# Fitting a minibinder to a nuclear transport factor 2 family protein

Burying a greasy surface is harder when charges lie beside it: a binder has to displace water from nonpolar side chains without stranding the polar ones. This site on a nuclear transport factor 2 family protein from Microbacterium poses that problem, mixing aromatic and aliphatic residues with glutamate, lysine and arginine.

Target sequence: MDAIGREALTGIHQLERELVVRDFIALLNDRAHAELHPFLAENVVYRPSANKRVWGRPAVTRMIAELHEEFDQWTTHLESVAVCGDTVLTEQRLRLRLPGTSTVEVMGFASFRVAGAQISAWNQIHA

Starting binder, 64 residues: MKKKLTVTLAKHFDFLDDLIINVLYELLDNLDDDDDDDDDDELEIEIEENDDGTSTVYAYKRRR

Modelled complex:
């Protein structure tokens, strides 16, 4: 395989990683927590904020569900997506509603590491 | 004058972080309809842990 063929294969793998993240976000928006299992590595590490780390697929799935339970609405829109190697970087716009309040919009940024078509690390901040 | 918001959260809150702070800021900003663009108004947050395991968050914004 020549250099042009290797470059094309690299691009295909990067697109695959981007699609994993886009599909994962779509499941989150649907609150399809039971569907998350194939998207998460067994040993995934999730940082829902700078001050918290959650280890392993069962605990990560539970934390996602617990966070979604706090809000009547949680919709993440990906504004920009960039892929650098096995890392997918996302600029996000989140529409959120706490019970008894109005819907608000906040910005977010997250990195996702994708290994073997599964997310192995997810680091999230909000702004 | 200060704008005040009270929100009750269902979970124990061992990470009050960028997400909750920004949500509270936006909710308080929505209460201020003069649209003054002063995004460095002071946000003050107090948290009270309730007997049932929920947390009550008091948030208010005032000019410095």
């Amino acid at each position: 395989m020549d250099a042009i063929g290797r470059e094309a294969l690299t691009g295909i793998h990067q697109l695959e990683r981007e699609l994993v993240v886009r599909d994962f976000i779509a499941l989150l928006n649907d609150r399809a927590h039971a569907e998350l299992h194939p998207f998460l590595a067994e040993n995934v590490v999730y940082r829902p904020s700078a001050n918290k780390r959650v280890w392993g697929r069962p605990a990560v799935t539970r934390m996602i569900a617990e966070l979604h339970e706090e809000f009547d609405q949680w919709t993440t829109h990906l504004e920009s997506v960039a892929v650098c190697g096995d890392t997918v970087l996302t600029e996000q716009r989140l529409r959120l509603r706490l019970p008894g309040t109005s819907t608000v919009e906040v910005m977010g940024f997250a990195s996702f590491r994708v290994a073997g078509a599964q997310i192995s690390a997810w680091n999230q901040i909000h702004a | 004058m200060k704008k005040k918001l009270t929100v009750t959260l269902a979970k124990h809150f061992d990470f009050l972080d960028d997400l909750i702070i920004n949500v509270l800021y936006e909710l308080l900003d929505n209460l201020d309809d003069d649209d003054d663009d002063d995004d460095d108004d002071e946000l003050e947050i107090e948290i009270e842990e309730n007997d049932d395991g929920t947390s009550t968050v008091y948030a208010y914004k005032r000019r410095r």

The structures here were computed, not measured, so every effect on binding is a prediction too.

The binder initially met the target mainly through its first helix, with help from its first strand and the connecting loop. Each step made several swaps in the working design, the best binder so far.

## Step 1: A to S at position 10, N to I at 22, L to A at 27

In the binder's loop, A10 made a backbone hydrogen bond to target E70. On the helix, N22 touched target V106 and A127, and L27 met T101 and V104.

The prediction hardly moved, and the working design stayed. S10 added a hydrogen bond to target E70, while I22 lost V106 and A27 only grazed the surface. Gains and losses may have cancelled.

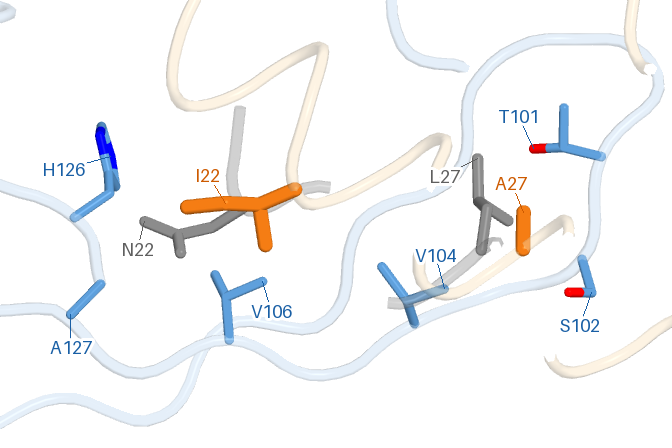
L to A at position 27 and N to I at 22, with old side chains gray, new ones orange, and target residues including V104 and A127 blue. Each close-up shows one of several predicted models, with close polar atoms joined by dashes; the discussion ignores those that don't recur across predictions.

## Step 2: K to E at position 11, L to P at 19

Binder K11 bonded through its backbone to target E70, and L19 sat against F71, W74, L96 and H126.

The variant came out far behind in the prediction, with no reliable placement on the target. Proline probably disrupted the helix, although the charge reversal could also have contributed.

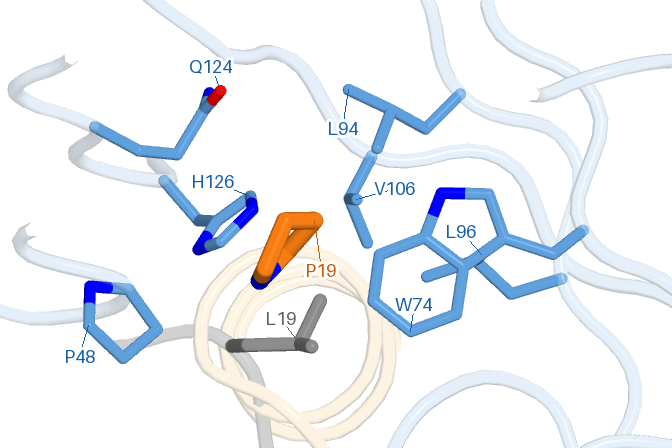
L to P at position 19, overlaid on the earlier pose near target W74, L96 and H126.

## Step 3: H to I at position 12, L to F at 16

Neither helix residue had a steady partner on the target.

The modelled interface improved, and both swaps were kept. I12 now lay against target M63, E66 and L67, and F16 against P48, M63 and L67. One helical turn apart, the two nonpolar side chains plausibly covered a shared hydrophobic patch.

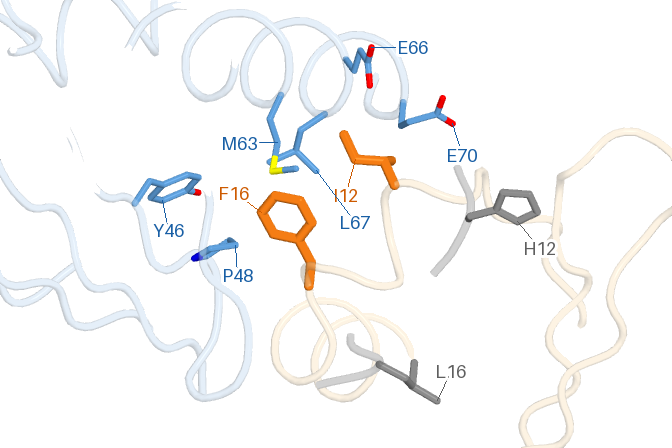
L to F at position 16 and H to I at 12 near target P48, M63 and L67, with the old binder overlaid on the new pose.

## Step 4: I to Y at position 12, F to A at 13, L to A at 19

Along the helix, I12 touched target M63, E66 and L67, F13 met E70 and F71, and L19 met W74 and H126.

The calculation strongly disfavored this set and found no convincing pose. The alanines removed nonpolar bulk, and tyrosine may have crowded position 12.

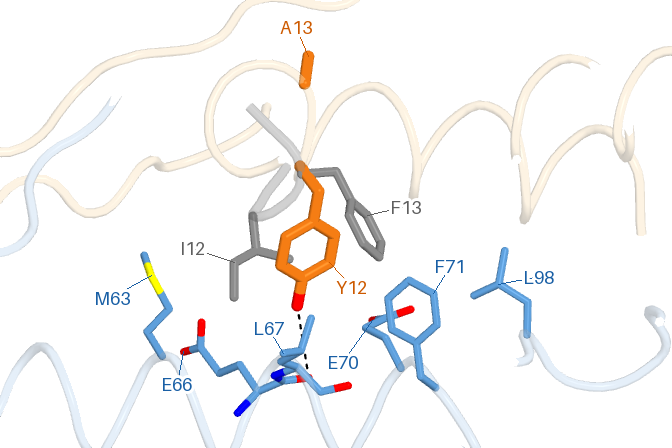
I to Y at position 12 and F to A at 13, beside target L67, E70 and F71.

## Step 5: D to L at position 14, D to T at 18, L to K at 27

Binder D14 grazed target K52, D18 touched I125 and hydrogen-bonded to H126, and L27 rested on T101 and V104.

This variant badly underperformed in silico, leaving its placement uncertain. Losing the aspartate's hydrogen bonds could have been costly, as could putting a charge beside target V104.

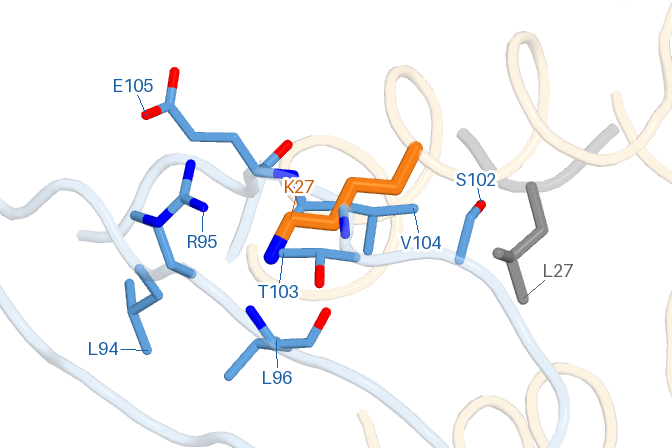
L to K at position 27, overlaid on the earlier pose near target L96 and V104.

## Step 6: L to E at position 9, F to Y at 16

L9, on the binder's first strand, had no steady contact at this stage. F16 covered target P48, M63 and L67.

The modelled interface deteriorated. Y16 kept those partners and hydrogen-bonded to target Y46, but E9 landed near target E70, and binder F13 lost its packing. Repulsion between the glutamates is one likely cause, and burying the hydroxyl may be another.

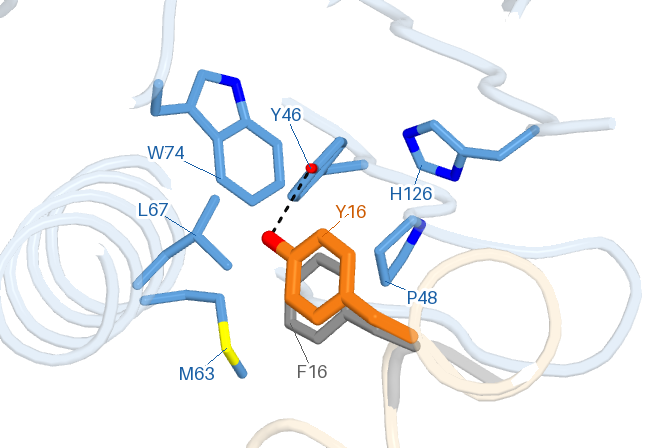
F to Y at position 16, among target Y46, P48, M63 and L67.

## Step 7: A to G at position 10, L to A at 27, N to K at 30

Binder A10 touched target E70. Far along the helix, L27 met target T101 and V104, and N30 hydrogen-bonded to S102.

The trio came out ahead in the prediction and was carried forward. G10 made a backbone hydrogen bond to target E70, while A27 and K30 only skimmed the surface. Binder L5, V7 and L9 gained contacts with target T101, L98 and E70 respectively, though F13 lost its packing. A more flexible loop may have let the strand settle.

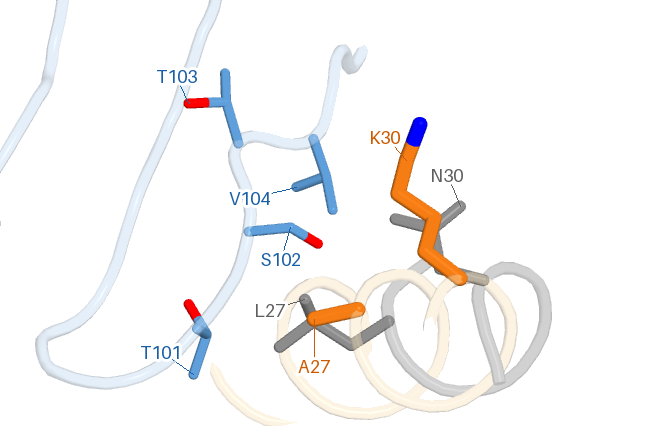
L to A at position 27 and N to K at 30, beside target T101 through V104.

## Step 8: F to L at position 15, N to K at 22

On the helix, F15 touched target P48, V54 and M63, while N22 brushed A127.

The calculation was indifferent, so neither swap was kept. L15 retained only target V54, while K22 reached V106 and A127, perhaps offsetting the lost ring.

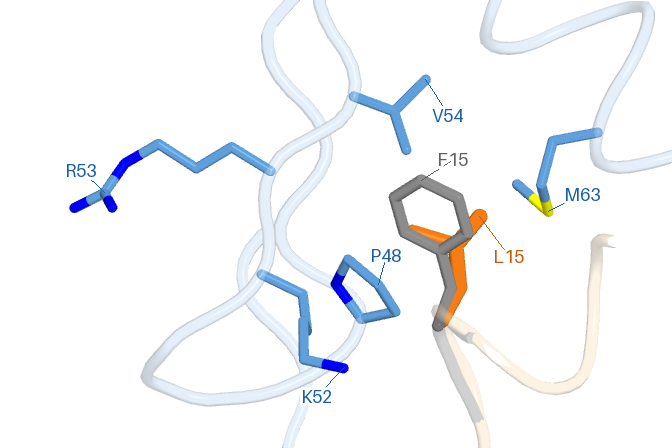
F to L at position 15, near target P48, V54 and M63.

## Step 9: F to E at position 16, V to L at 23, A to T at 27

Binder F16 sat among target P48, M63, L67 and W74. V23 met target L96, L98 and V104, and A27 grazed T101, S102 and V104.

In silico, the variant underperformed severely and had no dependable pose. A carboxylate in the hydrophobic pocket is the likeliest culprit, though it was not tested alone.

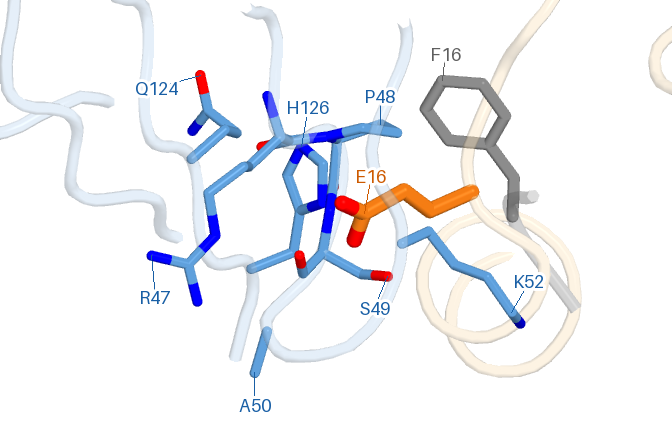
F to E at position 16, overlaid on the earlier pose near target P48 and H126.

## Step 10: F to L at position 16, N to K at 22, A to L at 27

Binder F16 occupied that same pocket, while N22 and A27 made only glancing contacts.

The prediction put this set far behind, with no trustworthy placement. Since K22 appeared harmless in step 8, suspicion falls on leucine underfilling the pocket or restoring bulk at position 27.

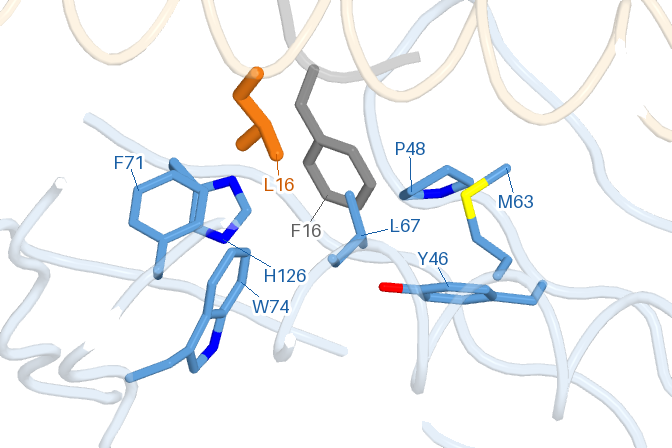
F to L at position 16, among target P48, M63, L67 and W74.

## Step 11: D to S at position 17, E to L at 26, V to I at 57

On the helix, D17 brushed target K52 and E26 lay against V104. V57, on the binder's third strand, had no steady contact.

The calculation favored these swaps, and they joined the working design. L26 still touched target V104, S17 and I57 had no steady partners, and binder F15 gained a backbone hydrogen bond to target S49. Leucine plausibly suits a valine neighbor better than glutamate does, but its contribution was not isolated.

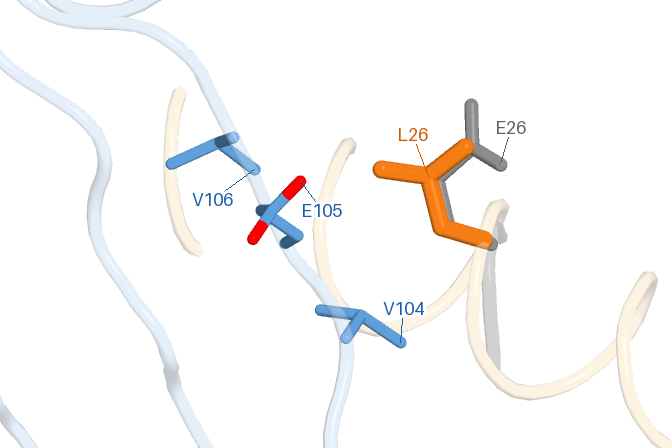
E to L at position 26, beside target V104, E105 and V106.

## Step 12: I to L at position 12, F to Y at 15, L to D at 26

Binder I12 touched target E66, L67, E70 and F71. F15 covered target P48, K52, V54 and M63, and L26 met V104.

The modelled interface deteriorated sharply. All three replacements kept their partners, so the contacts explain little, although binder F16 lost target Y46 and binder I20 lost F71. Aspartate beside a nonpolar valine may have contributed.

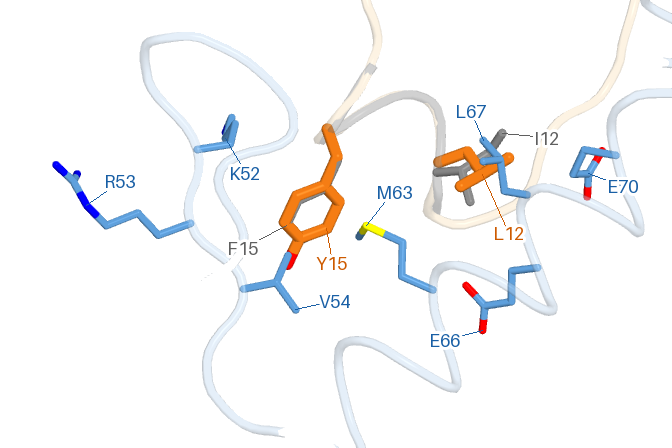
F to Y at position 15 and I to L at 12, near target K52, V54, M63 and L67.

## Step 13: I to L at position 12, F to I at 15, F to M at 16

Binder I12 and F15 had the partners just described, and F16 reached target Y46, P48, M63, L67, W74 and H126.

This combination was heavily disfavored by the calculation. L12 lost target F71, I15 lost V54 and the S49 bond, and M16 lost Y46, W74 and H126. Hydrophobicity apparently was not enough without a matching shape.

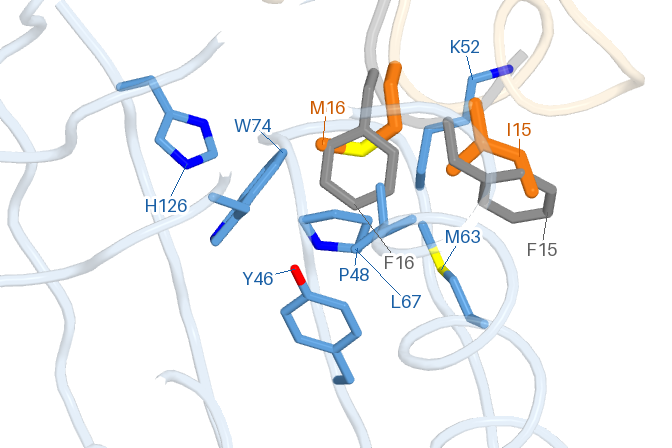
F to M at position 16 and F to I at 15, near target Y46, P48, W74 and H126.

## Step 14: M to N at position 1, K to R at 11, Y to K at 25

Neither the binder's terminal M1 nor its helical K11 and Y25 had a steady target contact.

The variant outperformed the working design in silico and replaced it. R11 formed a salt bridge with target E66, despite the like charge of target R62 nearby. N1 and K25 stayed unengaged, making the bridge the most visible explanation, though an unproven one.

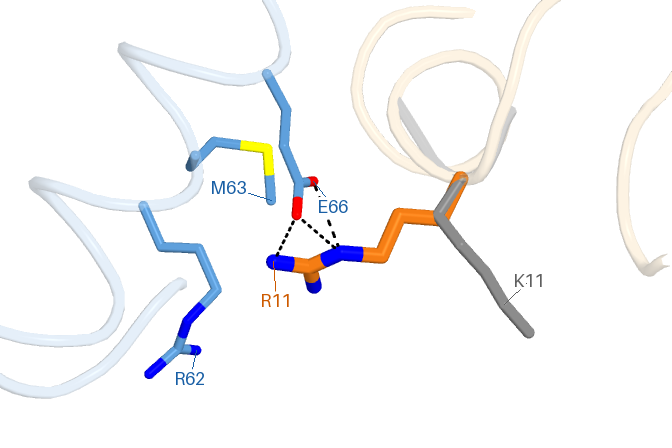
K to R at position 11, beside target R62, M63 and E66.

## Step 15: L to I at position 5, N to K at 22, R to Y at 62

Binder L5 touched target T101, and N22 grazed V106 and A127. The binder's own R62, on its third strand, had no steady partner.

The prediction was about level, and the swaps were dropped. I5 kept target T101, K22 settled against V106 and A127, and Y62 found no partner. Binder V7 lost target L98, possibly cancelling any gain.

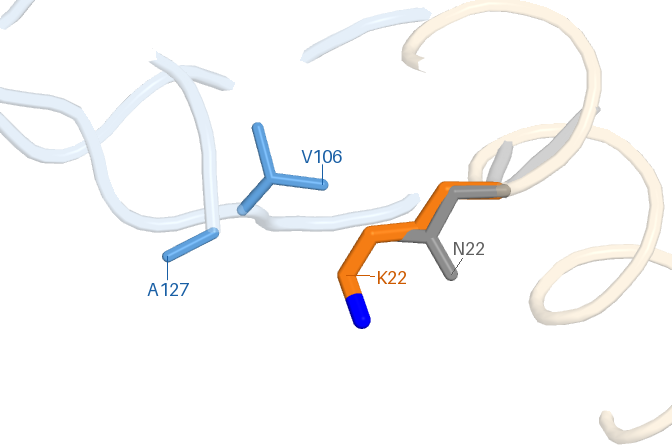
N to K at position 22, beside target V106 and A127.

## Step 16: D to E at position 14, N to K at 22, R to Y at 62

Binder D14 skimmed target K52, N22 brushed V106 and A127, and binder R62 was unengaged.

The modelled interface held steady, leaving the working design in place. E14 formed a salt bridge with target K52, K22 met V106 and A127, and Y62 remained free. The bridge may only have repaid the cost of shedding water.

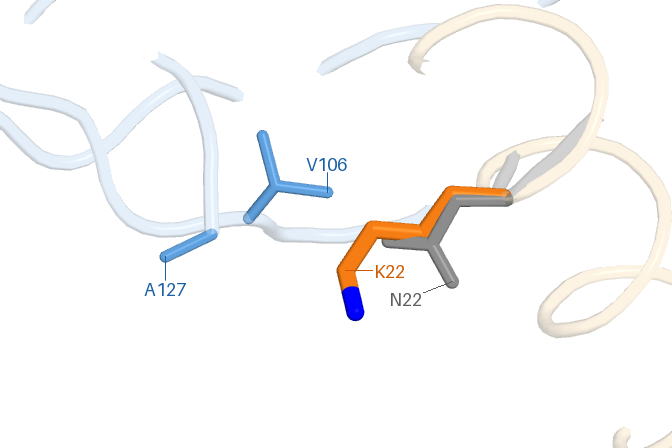
N to K at position 22, with target V106 and A127.

## Step 17: L to F at position 9, I to Q at 12, L to P at 19

Binder L9 touched target E70 and L98, I12 met E66, L67, E70 and F71, and L19 met W74, L96 and H126.

The variant fell far behind in the prediction. F9 traded target L98 for F71, Q12 kept only E66, and P19 lost L96. As in step 2, proline probably strained the helix, here alongside a polar residue on a nonpolar patch.

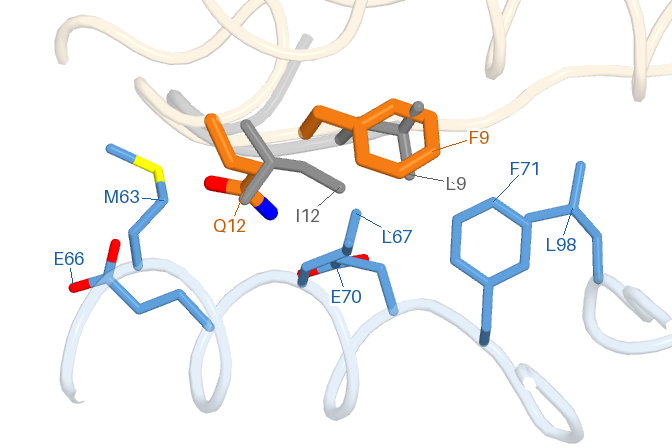
I to Q at position 12 and L to F at 9, near target E66, L67, F71 and L98.

## Step 18: L to A at position 9, A to G at 27, K to E at 30

Binder L9 rested on target E70 and L98, A27 grazed the region around S102, and K30 hydrogen-bonded to the T103 backbone.

The calculation strongly disfavored the result. G27 and E30 both hydrogen-bonded to target S102, but A9 scarcely reached E70, and binder L5, V7 and R11 lost packing. The new bonds seemingly could not make up for a loosened strand.

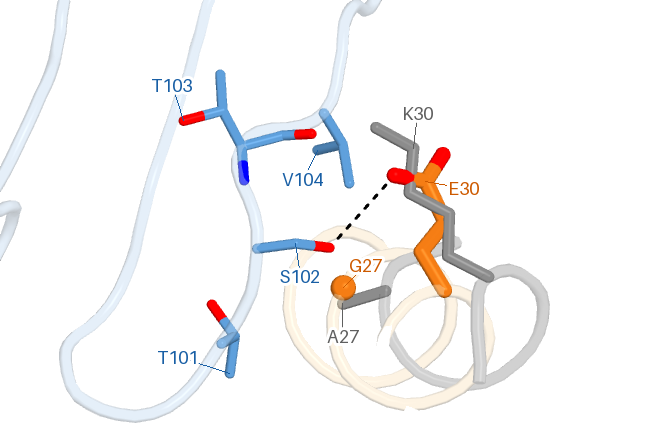
A to G at position 27 and K to E at 30, beside target T101 through V104.

## Step 19: L to H at position 26, A to G at 27

Binder L26 lay against target V104, with A27 lightly touching T101, S102 and V104.

The pair underperformed by a wide margin in silico. H26 kept target V104 and G27 again bonded to S102, while binder L5 and V7 again lost their contacts. The repetition suggests that glycine altered the helix and displaced the strand, although the more polar histidine may share the blame.

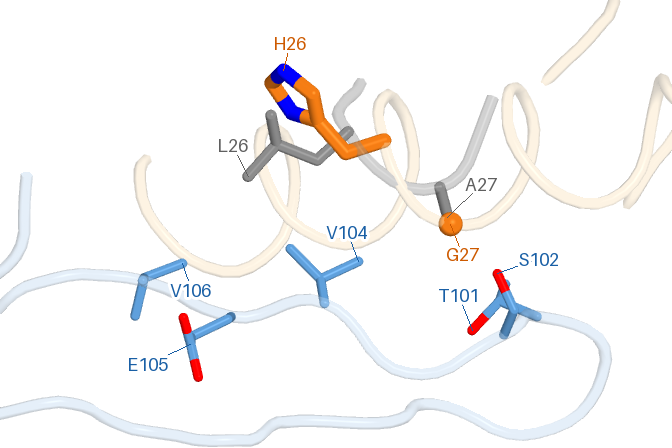
A to G at position 27 and L to H at 26, near target T101, S102 and V104.

## What this target wants from a binder

The best design came from step 14 and also carried the swaps of steps 3, 7 and 11. It came out far ahead of the start in the prediction, with a confidently modelled interface.

Final sequence: NKKKLTVTLGRIFDFFSDLIINVLKLALDKLDDDDDDDDDDELEIEIEENDDGTSTIYAYKRRR

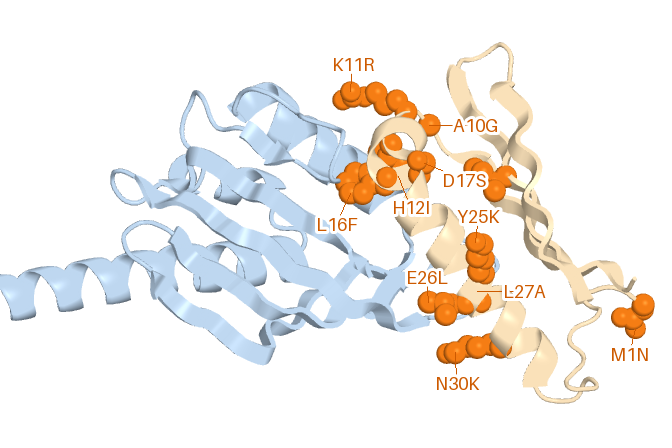
The final complex, with the target pale blue, the binder pale orange, and side chains that differ from the start as orange spheres.

The predictions favor a helix with a closely fitted nonpolar face. Binder F16 fills the pocket around target P48, M63, L67 and W74, flanked by I12 and F15, although leucine at 15 was tolerated alongside K22. Binder L19, I20, V23, L24 and L26 extend an aliphatic stripe across target F71, L96, L98 and V104.

Around that core, the calculations favor nonpolar strand residues at binder positions 5, 7 and 9, glycine at 10, arginine at 11 facing target E66, alanine at 27, and lysine at 30 near the target T103 backbone. These preferences are inferred from grouped swaps.

The disfavored sets suggest avoiding proline at 19, glycine at 27, a nonaromatic residue at 16, polar side chains at 12 or 26, and an acid at 9 beside target E70. Extra hydrogen bonds did not rescue predicted binding when nonpolar packing was lost.